# Two helices on SdhE: learning a surface one side chain at a time

The target here is the FAD assembly factor SdhE from Chromatiaceae, a small protein whose family helps attach the FAD cofactor to succinate dehydrogenase. The site on it poses a mixed chemical problem. Greasy residues (L24, L29, F64, M65, L83 and V86) offer a surface to cover, but charged and polar groups are threaded between them. E25 is acidic, R32, R67 and R87 are basic, and H28 and S66 can form hydrogen bonds. A binder that is only greasy wastes the polar groups, while one that is only charged leaves the oily patches uncovered.

Target sequence: MEQSSQDAASELRRLRWQCRRGMLELDHLLDRFLDLGYADLDEGRRETFLRLLGEQDQRLSDWFMSRAPASDEALQDLVDHILDVVRAPAPGG

The starting design is a minibinder that meets this site with two helices. In helix 1, H6, Q9, L10 and L13 gather around the target's L24, and Y17 hydrogen-bonds to E25. In helix 2, H46, M49, I52, F53, V56, I57, M59 and A60 cover the rest, from S66 and M65 across to H28 and R32.

Starting design: MSKKEHKRQLKRLLKRYRKMLRYFRKKLKSLKGAPGSERRKALERHETMVMIFLEVIEMAAKKVQ

Here is the predicted structure of the unmutated complex.
Amino acid sequence: MEQSSQDAASELRRLRWQCRRGMLELDHLLDRFLDLGYADLDEGRRETFLRLLGEQDQRLSDWFMSRAPASDEALQDLVDHILDVVRAPAPGG
Amino acid sequence: MSKKEHKRQLKRLLKRYRKMLRYFRKKLKSLKGAPGSERRKALERHETMVMIFLEVIEMAAKKVQ
């Protein structure tokens, strides 16, 4: 009955491990998203996030740097969302 | 990876992303007469992405030190 909170902690630990890919800027970007926005994703977008993690680092970097579009609209929408979430607070602060 | 090597790699990334940011800002200034064009919109997106990564790298560098 109380497994749901331990399951969520285990899932996050597994996801952080999957986000450690060896490209430091991507590792830190994704880790920041796990901190700030992963919990708010619905199930469909969490499945899209798993698809995103299955891509090669070079392709992910190209998507996040806008060098190439993501493979489909769901992935592109998620890339844009991740960038919005990890962006620093509004200017003027 | 060792702490020393991790810090060194982050310093190299900072240098690279700061250089990229200066490049895109310079390019955008040269296109001042074309607001709203698709080329200007693309450059603004690149500048924004470089700024986001630079902030993420800076935060990571603070954690290592």
């Amino acid at each position: 009955m109380e497994q749901s909170s331990q399951d969520a902690a285990s899932e996050l630990r597994r996801l952080r491990w999957q986000c450690r890919r060896g490209m430091l800027e991507l590792d830190h970007l994704l880790d920041r998203f796990l901190d700030l926005g992963y919990a708010d994703l619905d199930e469909g977008r969490r499945e899209t996030f798993l698809r995103l993690l299955g891509e090669q680092d070079q392709r992910l970097s190209d998507w996040f740097m806008s060098r190439a579009p993501a493979s489909d609209e769901a992935l592109q929408d998620l890339v844009d969302h991740i960038l919005d979430v990890v962006r620093a607070p509004a200017p003027g602060g | 990876m060792s702490k020393k090597e991790h810090k060194r790699q982050l310093k190299r990334l900072l240098k690279r992303y700061r250089k990229m940011l200066r490049y895109f800002r310079k390019k955008l200034k040269s296109l001042k007469g074309a607001p709203g064009s698709e080329r200007r919109k693309a450059l603004e997106r690149h500048e924004t992405m470089v700024m986001i990564f630079l902030e993420v790298i800076e935060m990571a560098a603070k954690k290592v030190q």

Every structure below is a prediction, and each effect on binding is read from a computed interface score, not from an experiment. Each candidate is compared with the baseline, meaning the best design so far.

## I57->V

Problem: The first candidate makes the replacement I57->V in helix 2, a greasy side chain for a slightly smaller one. What does losing that little bulk do?

Solution: The modelled interface deteriorates, and the baseline stays. In the baseline, the binder's I57 rests against the target's E25, presumably touching the nonpolar part of that acid. With V57 the model no longer places the binder reliably, so its new contacts are unknown. The shorter side chain may simply fill the space less well.

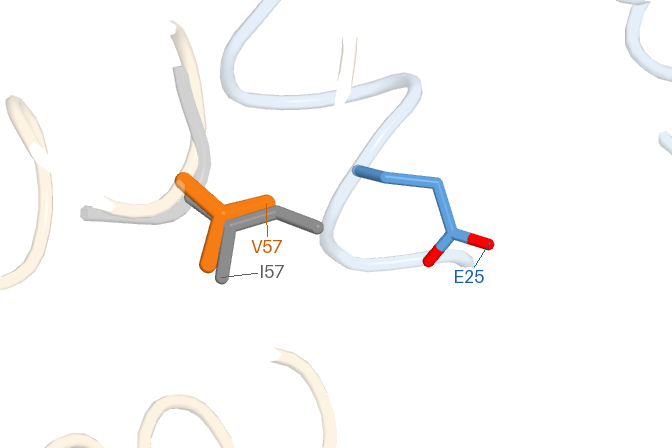
Close-up of I57->V with the target's E25; the old side chain is gray, the new one orange and the target blue. Each close-up shows one of several predicted models, with close polar atoms joined by dashes; the text counts only contacts that most of the models share.

## Q9->F

Problem: This candidate makes the replacement Q9->F in helix 1, a flexible polar side chain for an aromatic ring. Is the ring a good neighbor for this part of the target?

Solution: The candidate is predicted to bind worse than the baseline, which is kept. Q9 lies against the target's L24, a greasy residue that might seem to invite a ring. Yet F9 comes with no trustworthy placement, so no contact can be credited to it. One possible reason is that a bulky, rigid ring is hard to fit here.

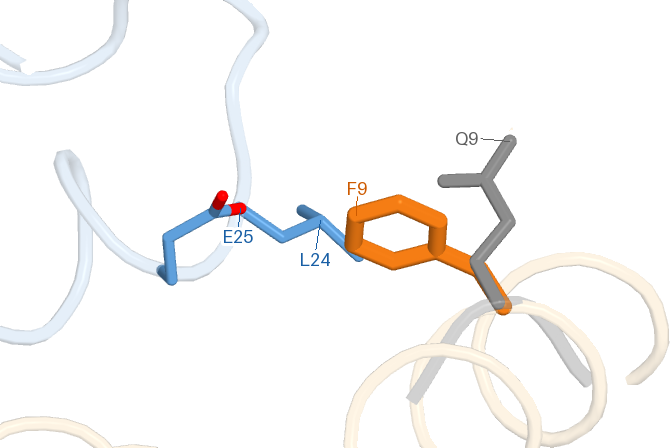
Q9->F laid onto the earlier design's pose, with the target's L24 and E25.

## V50->I

Problem: Here the replacement is V50->I in helix 2, which adds one carbon to a greasy side chain. Does the extra bulk matter?

Solution: Hardly: the modelled interface stays about level, and the baseline is unchanged. V50 only grazes the target's M65, and I50 does the same. The neighboring M49 picks up a contact with F64, but that brings no clear predicted gain. Position 50 probably sits too near the edge of the contact for one carbon to count.

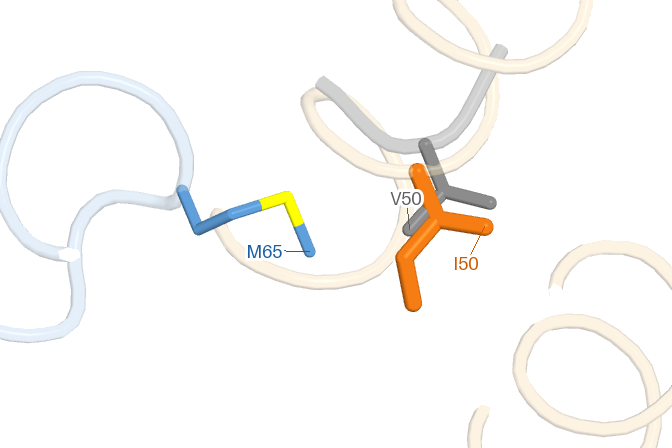
Close-up of V50->I with the target's M65.

## M49->F

Problem: The replacement M49->F swaps a flexible greasy side chain in helix 2 for a flat aromatic one. Which shape suits the site?

Solution: The replacement is predicted to diminish binding, so M49 remains in the baseline. M49 nestles against the target's M65 and L83. F49 is just as greasy, but the binder's position becomes uncertain in the model. Since greasiness is preserved, the likelier culprit is the ring's stiffness and shape.

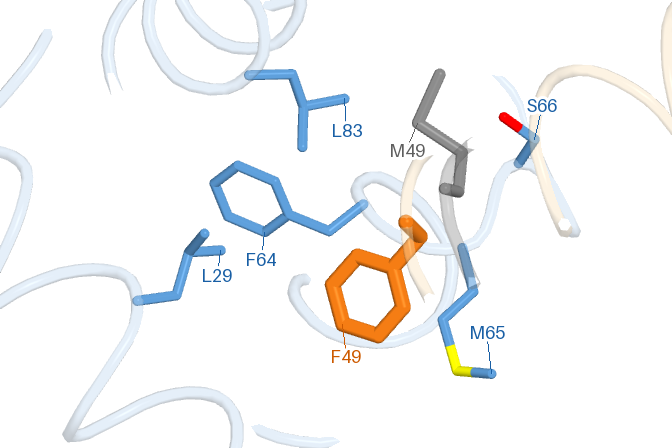
Close-up of M49->F with the target's L29, F64, M65, S66 and L83.

## A60->E

Problem: A60->E turns one of the smallest side chains into a long, acidic one, near the end of helix 2. How does the interface take it?

Solution: Badly enough to lose to the baseline: the modelled interface deteriorates. A60 sits close against the target's H28. An acid beside a histidine could in principle be favorable, but no dependable pose emerges for E60. The simplest inference is that the close approach at A60 leaves little room for a longer side chain.

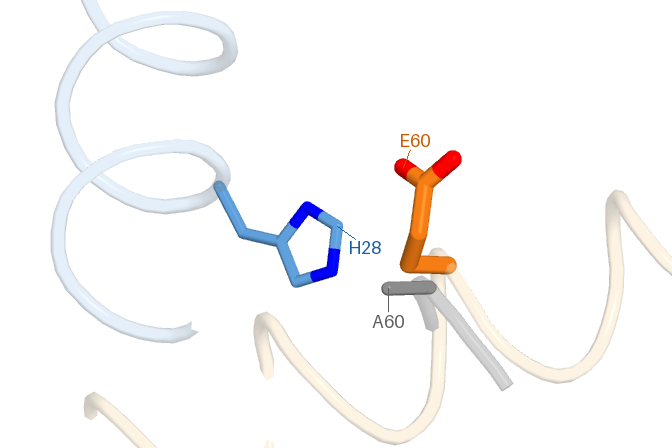
Close-up of A60->E with the target's H28.

## E55->M

Problem: In helix 2, E55->M removes a negative charge and puts a greasy side chain in its place. Is the charge worth keeping?

Solution: The predicted loss of binding is large, and the baseline keeps E55. That is striking, because E55 makes only slight contact with the target's R87. The model of M55 is too uncertain to show what changes. An acid near a basic residue can help through charge attraction even without a close contact, which may be what methionine gives up.

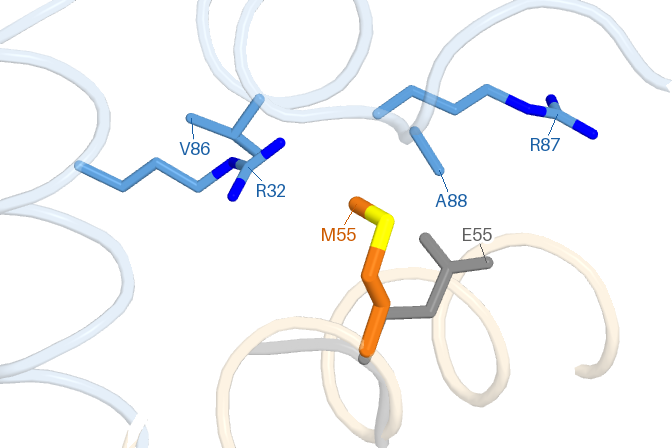
E55->M laid onto the earlier design's pose, with the target's R32, V86, R87 and A88.

## E55->Y

Problem: The same position now receives an aromatic side chain with a polar tip, through E55->Y. Can tyrosine stand in for the acid?

Solution: Not according to the model, which predicts that this candidate binds worse than the baseline. E55 again gives up its light touch on the target's R87, and Y55 has no clear arrangement to replace it. Tyrosine can hydrogen-bond, but it normally carries no negative charge. That fits the idea that charge is what matters beside R87.

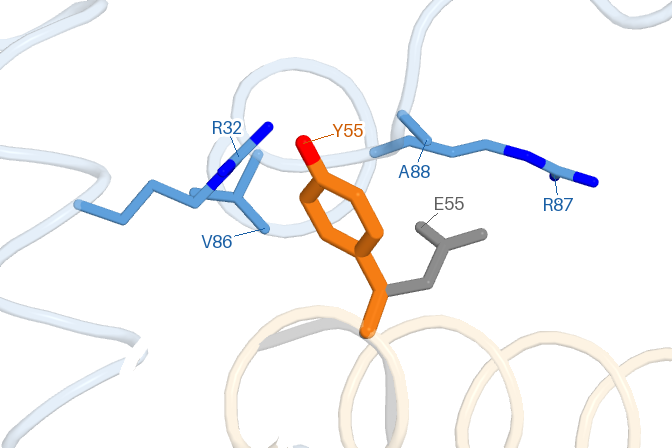
E55->Y laid onto the earlier design's pose, with the target's R32, V86, R87 and A88.

## I52->R

Problem: I52->R places a long, positively charged side chain in helix 2 where a greasy one was. What does this do to the contact?

Solution: The modelled interface deteriorates, and I52 is retained. I52 covers the target's L83 and also lies against R87. The arginine leaves the model without a settled pose. A charge is a poor partner for L83, and a second positive charge near R87 would be expected to repel it.

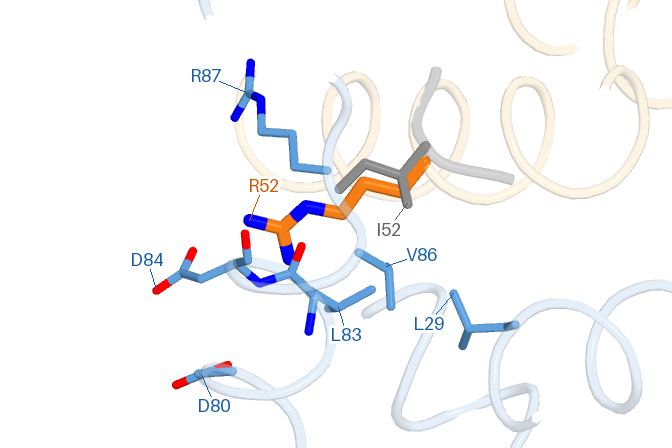
I52->R laid onto the earlier design's pose, with the target's L29, D80, L83, D84, V86 and R87.

## L13->M, R16->Q, Y17->F and E55->R

Problem: This candidate carries several replacements at once. In helix 1, L13->M changes one greasy side chain for another, R16->Q removes a positive charge, and Y17->F strips off a hydroxyl. In helix 2, E55->R reverses a charge. What do they do together?

Solution: Together they are predicted to diminish binding strongly, and none is carried forward. In the baseline, L13 covers the target's L24 and E25, R16 brushes E25, Y17 both hydrogen-bonds to E25 and packs against E25 and M65, and E55 lies near R87. None of these contacts can be traced with confidence in the candidate. Weaker polar pairing with E25 and like charges near R87 are plausible causes, but the combination cannot show how much each replacement contributes.

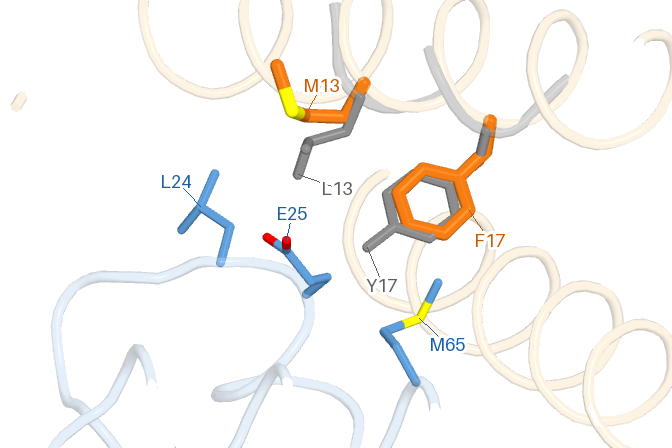
Y17->F and L13->M laid onto the earlier design's pose, with the target's L24, E25 and M65.

## T48->E

Problem: T48->E exchanges a short, neutral side chain in helix 2 for a longer acidic one. Does a new negative charge help here?

Solution: Yes, the modelled interface improves, and E48 joins the baseline. T48 barely reaches the target's R87, whereas E48 forms a salt bridge with it. Opposite charges meeting is the natural explanation, and it agrees with the losses seen when E55, the other acid near R87, was replaced.

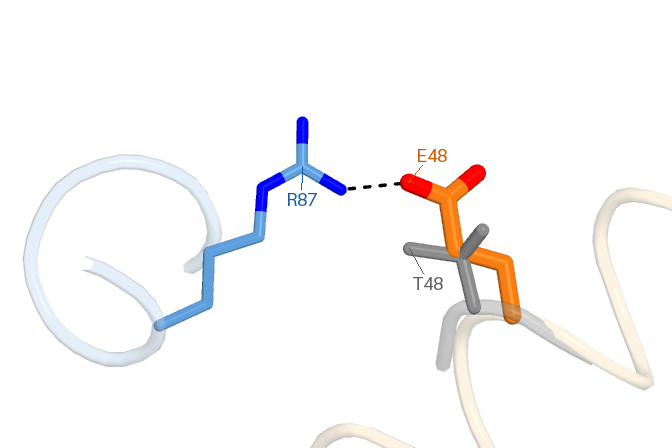
Close-up of T48->E with the target's R87.

## H6->T

Problem: Near the start of helix 1, H6->T puts a small polar side chain in place of a larger one. Is the shorter side chain enough?

Solution: This candidate is predicted to bind worse, so H6 stays. H6 rests firmly against the target's L24, while T6 scarcely reaches it. Farther along the helix, Y17 also loses its packing against E25. The reduced reach of threonine probably explains the weaker contact with L24; the change at Y17 is harder to account for.

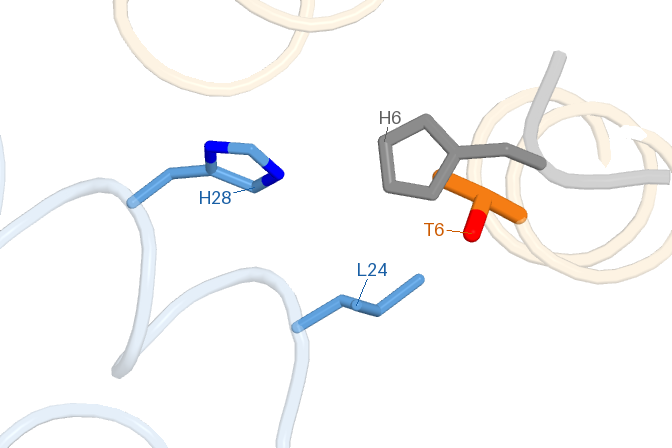
Close-up of H6->T with the target's L24 and H28.

## Q9->M

Problem: Q9->M returns to a position in helix 1, this time with a flexible greasy side chain. How does it compare with glutamine?

Solution: It comes out about even, and the baseline keeps Q9. M9 settles against the target's L24, which Q9 only skims in the current baseline, and V56 gains a contact with V86. These extra greasy contacts bring no clear predicted benefit, and the contacts do not say why. Still, methionine is tolerated where phenylalanine was not, perhaps because it bends more easily.

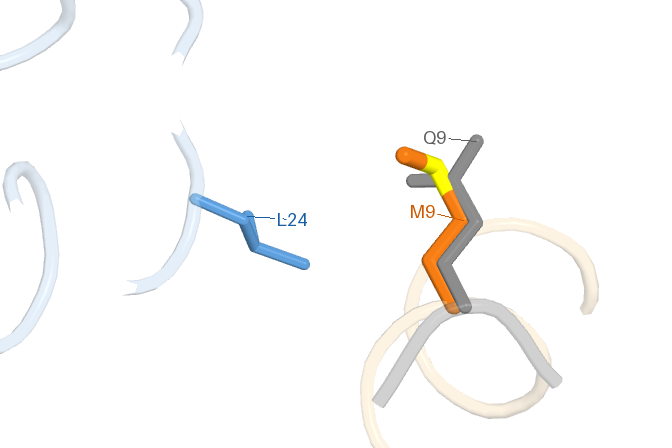
Close-up of Q9->M with the target's L24.

## R16->W

Problem: The replacement R16->W exchanges a positive charge in helix 1 for a large aromatic side chain. Which does the target prefer?

Solution: The charge, by a wide margin: the modelled interface deteriorates severely, and the baseline is kept. There, R16 forms a salt bridge with the target's E25. Tryptophan cannot make one, and the model finds no convincing pose for it. Losing the charge pairing is a likely cause, and the bulk of the ring may add to the harm.

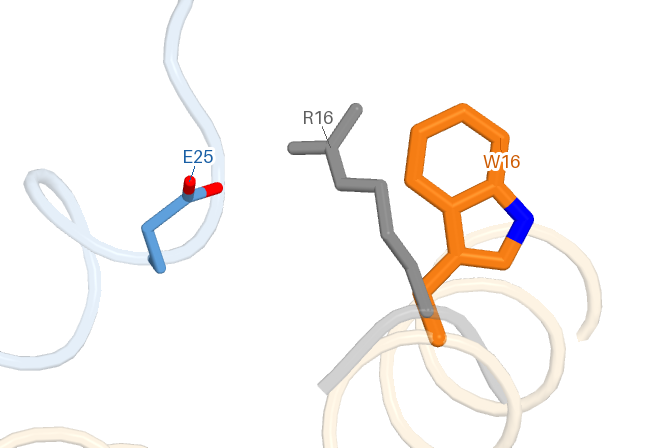
Close-up of R16->W with the target's E25.

## V50->L

Problem: V50->L offers helix 2 another greasy side chain, larger than valine and branched differently. Does it change the picture?

Solution: The predicted binding is much the same, so V50 remains. L50 does pack against the target's M65, which V50 only grazes. At the same time, the binder's H46 loses its packing on S66. The gain and the loss may roughly cancel.

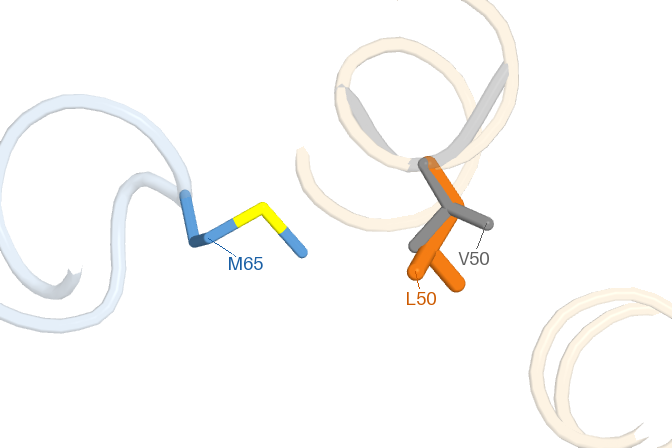
Close-up of V50->L with the target's M65.

## F53->M

Problem: In the middle of helix 2, F53->M replaces an aromatic ring with a flexible greasy chain. Is the ring essential?

Solution: Apparently not, since the interface score hardly moves and the baseline stands. F53 touches the target's E25, L29, F64 and M65. M53 holds on to E25 and L29 but gives up F64 and M65. Y17 loses its packing on E25 as well, while V56 gains V86. Methionine's greasy character may preserve enough of the contact, though the lost contacts might have suggested a worse result.

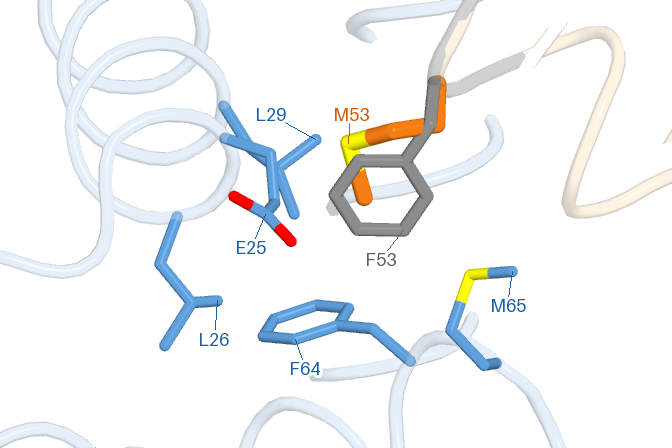
Close-up of F53->M with the target's E25, L26, L29, F64 and M65.

## V50->I, now alongside E48

Problem: V50->I is tried again, now that the baseline contains E48. Does the slightly larger side chain behave differently in the new setting?

Solution: No, it is again predicted to bind about as well as the baseline, which does not change. I50 still only skims the target's M65. Nearby, H46 gains packing on R67 and E48 gains packing on R87, without a clear effect on the prediction. Together with V50->L, this suggests that position 50 is tolerant of greasy side chains of different sizes.

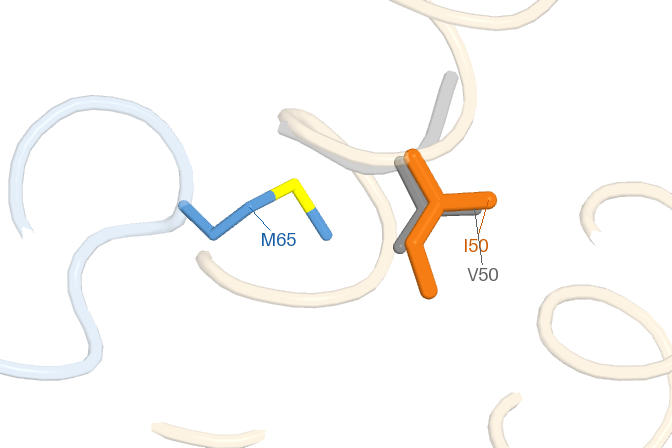
Close-up of V50->I with the target's M65.

## M49->R

Problem: M49->R gives helix 2 a long side chain with a positive charge at its tip, in place of a greasy one. Can it work next to greasy target residues?

Solution: It is predicted to boost binding strongly, and R49 enters the baseline. M49 packs against the target's F64, M65 and L83. R49 keeps all of these, adds S66, and makes a hydrogen bond to the backbone of F64. Arginine probably succeeds because its long nonpolar stretch can cover greasy neighbors while its polar end finds a partner. Phenylalanine has no such polar end.

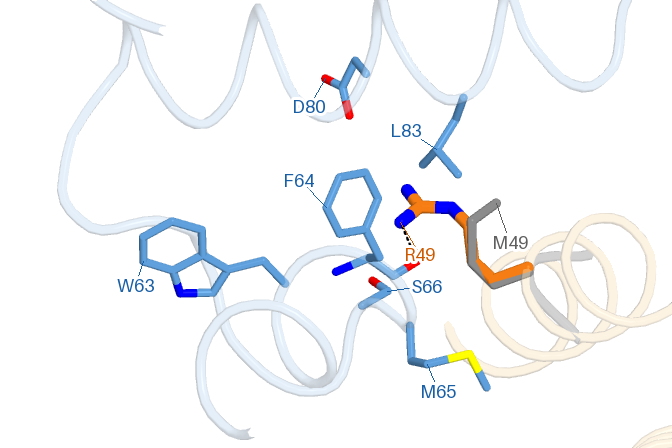
Close-up of M49->R with the target's W63, F64, M65, S66, D80 and L83.

## H6->E, K19->R, H46->Q and M59->R

Problem: This candidate combines replacements in both helices. In helix 1, H6->E introduces an acid and K19->R keeps a positive charge. In helix 2, H46->Q exchanges one polar side chain for another, and M59->R turns a greasy one into a charged one. What is their joint effect?

Solution: The modelled interface improves, and all of them are carried forward. E6 retains the packing on the target's L24 and the hydrogen bond to H28 that H6 makes in the baseline. Position 19 has no steady contact with the target before or after. Q46 still packs on S66 but loses the hydrogen bond to the backbone of M65. R59 still packs on R32, even though their like charges sit close together. The contacts therefore show no obvious source for the gain, and credit cannot be divided among the replacements.

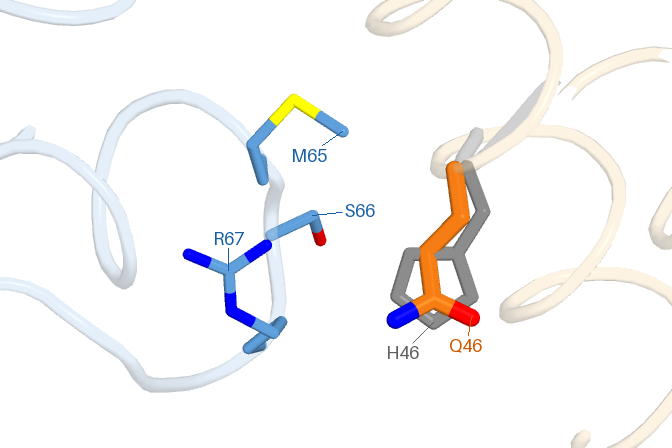
Close-up of H46->Q with the target's M65, S66 and R67.

## The final design

This last candidate is the overall best, predicted to bind far better than the starting design. It carries E6, R19, Q46, E48, R49 and R59.

Final design: MSKKEEKRQLKRLLKRYRRMLRYFRKKLKSLKGAPGSERRKALERQEERVMIFLEVIERAAKKVQ

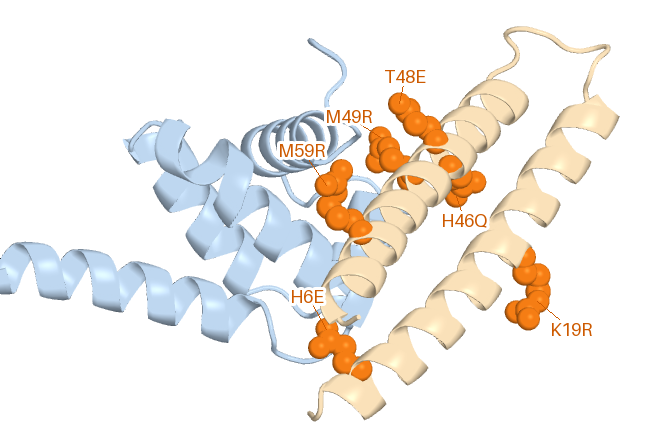
The whole final complex, with the target in pale blue, the binder in pale orange, and the side chains that differ from the start as orange spheres.

## What this target wants from a binder

The predictions favor a greasy core with well-placed charges around it. In helix 2, I52 and I57 should stay greasy: I52 covers L83, and even trimming I57 to valine costs predicted binding. Position 53 also takes a greasy side chain, but the ring is not essential. Position 60 favors something small beside H28, judging by the one longer, charged side chain tried there.

Charge should match its surroundings. Near E25, a basic residue at 16 is favored, with Y17 adding a hydrogen bond, although Y17 was never tested alone. Near R87, acids are favored at 48 and 55. E48 remains in the final design, though its contact with R87 is no longer steady in that model, so its salt bridge is best seen as helpful when first introduced.

The clearest single lesson is position 49, where a long side chain that is both nonpolar along its length and polar at its end outdoes a purely greasy one. At position 6, the side chain needs enough reach for L24: threonine falls short, while glutamate keeps the contact, though its own share of the final gain is unknown. The same doubt covers R19, Q46 and R59.

The predictions advise against stiff aromatic rings at 9, 16 and 49, a positive charge at 52, and the loss of the acid at 55. Position 50, and methionine at 9, make little difference, so effort is better spent elsewhere.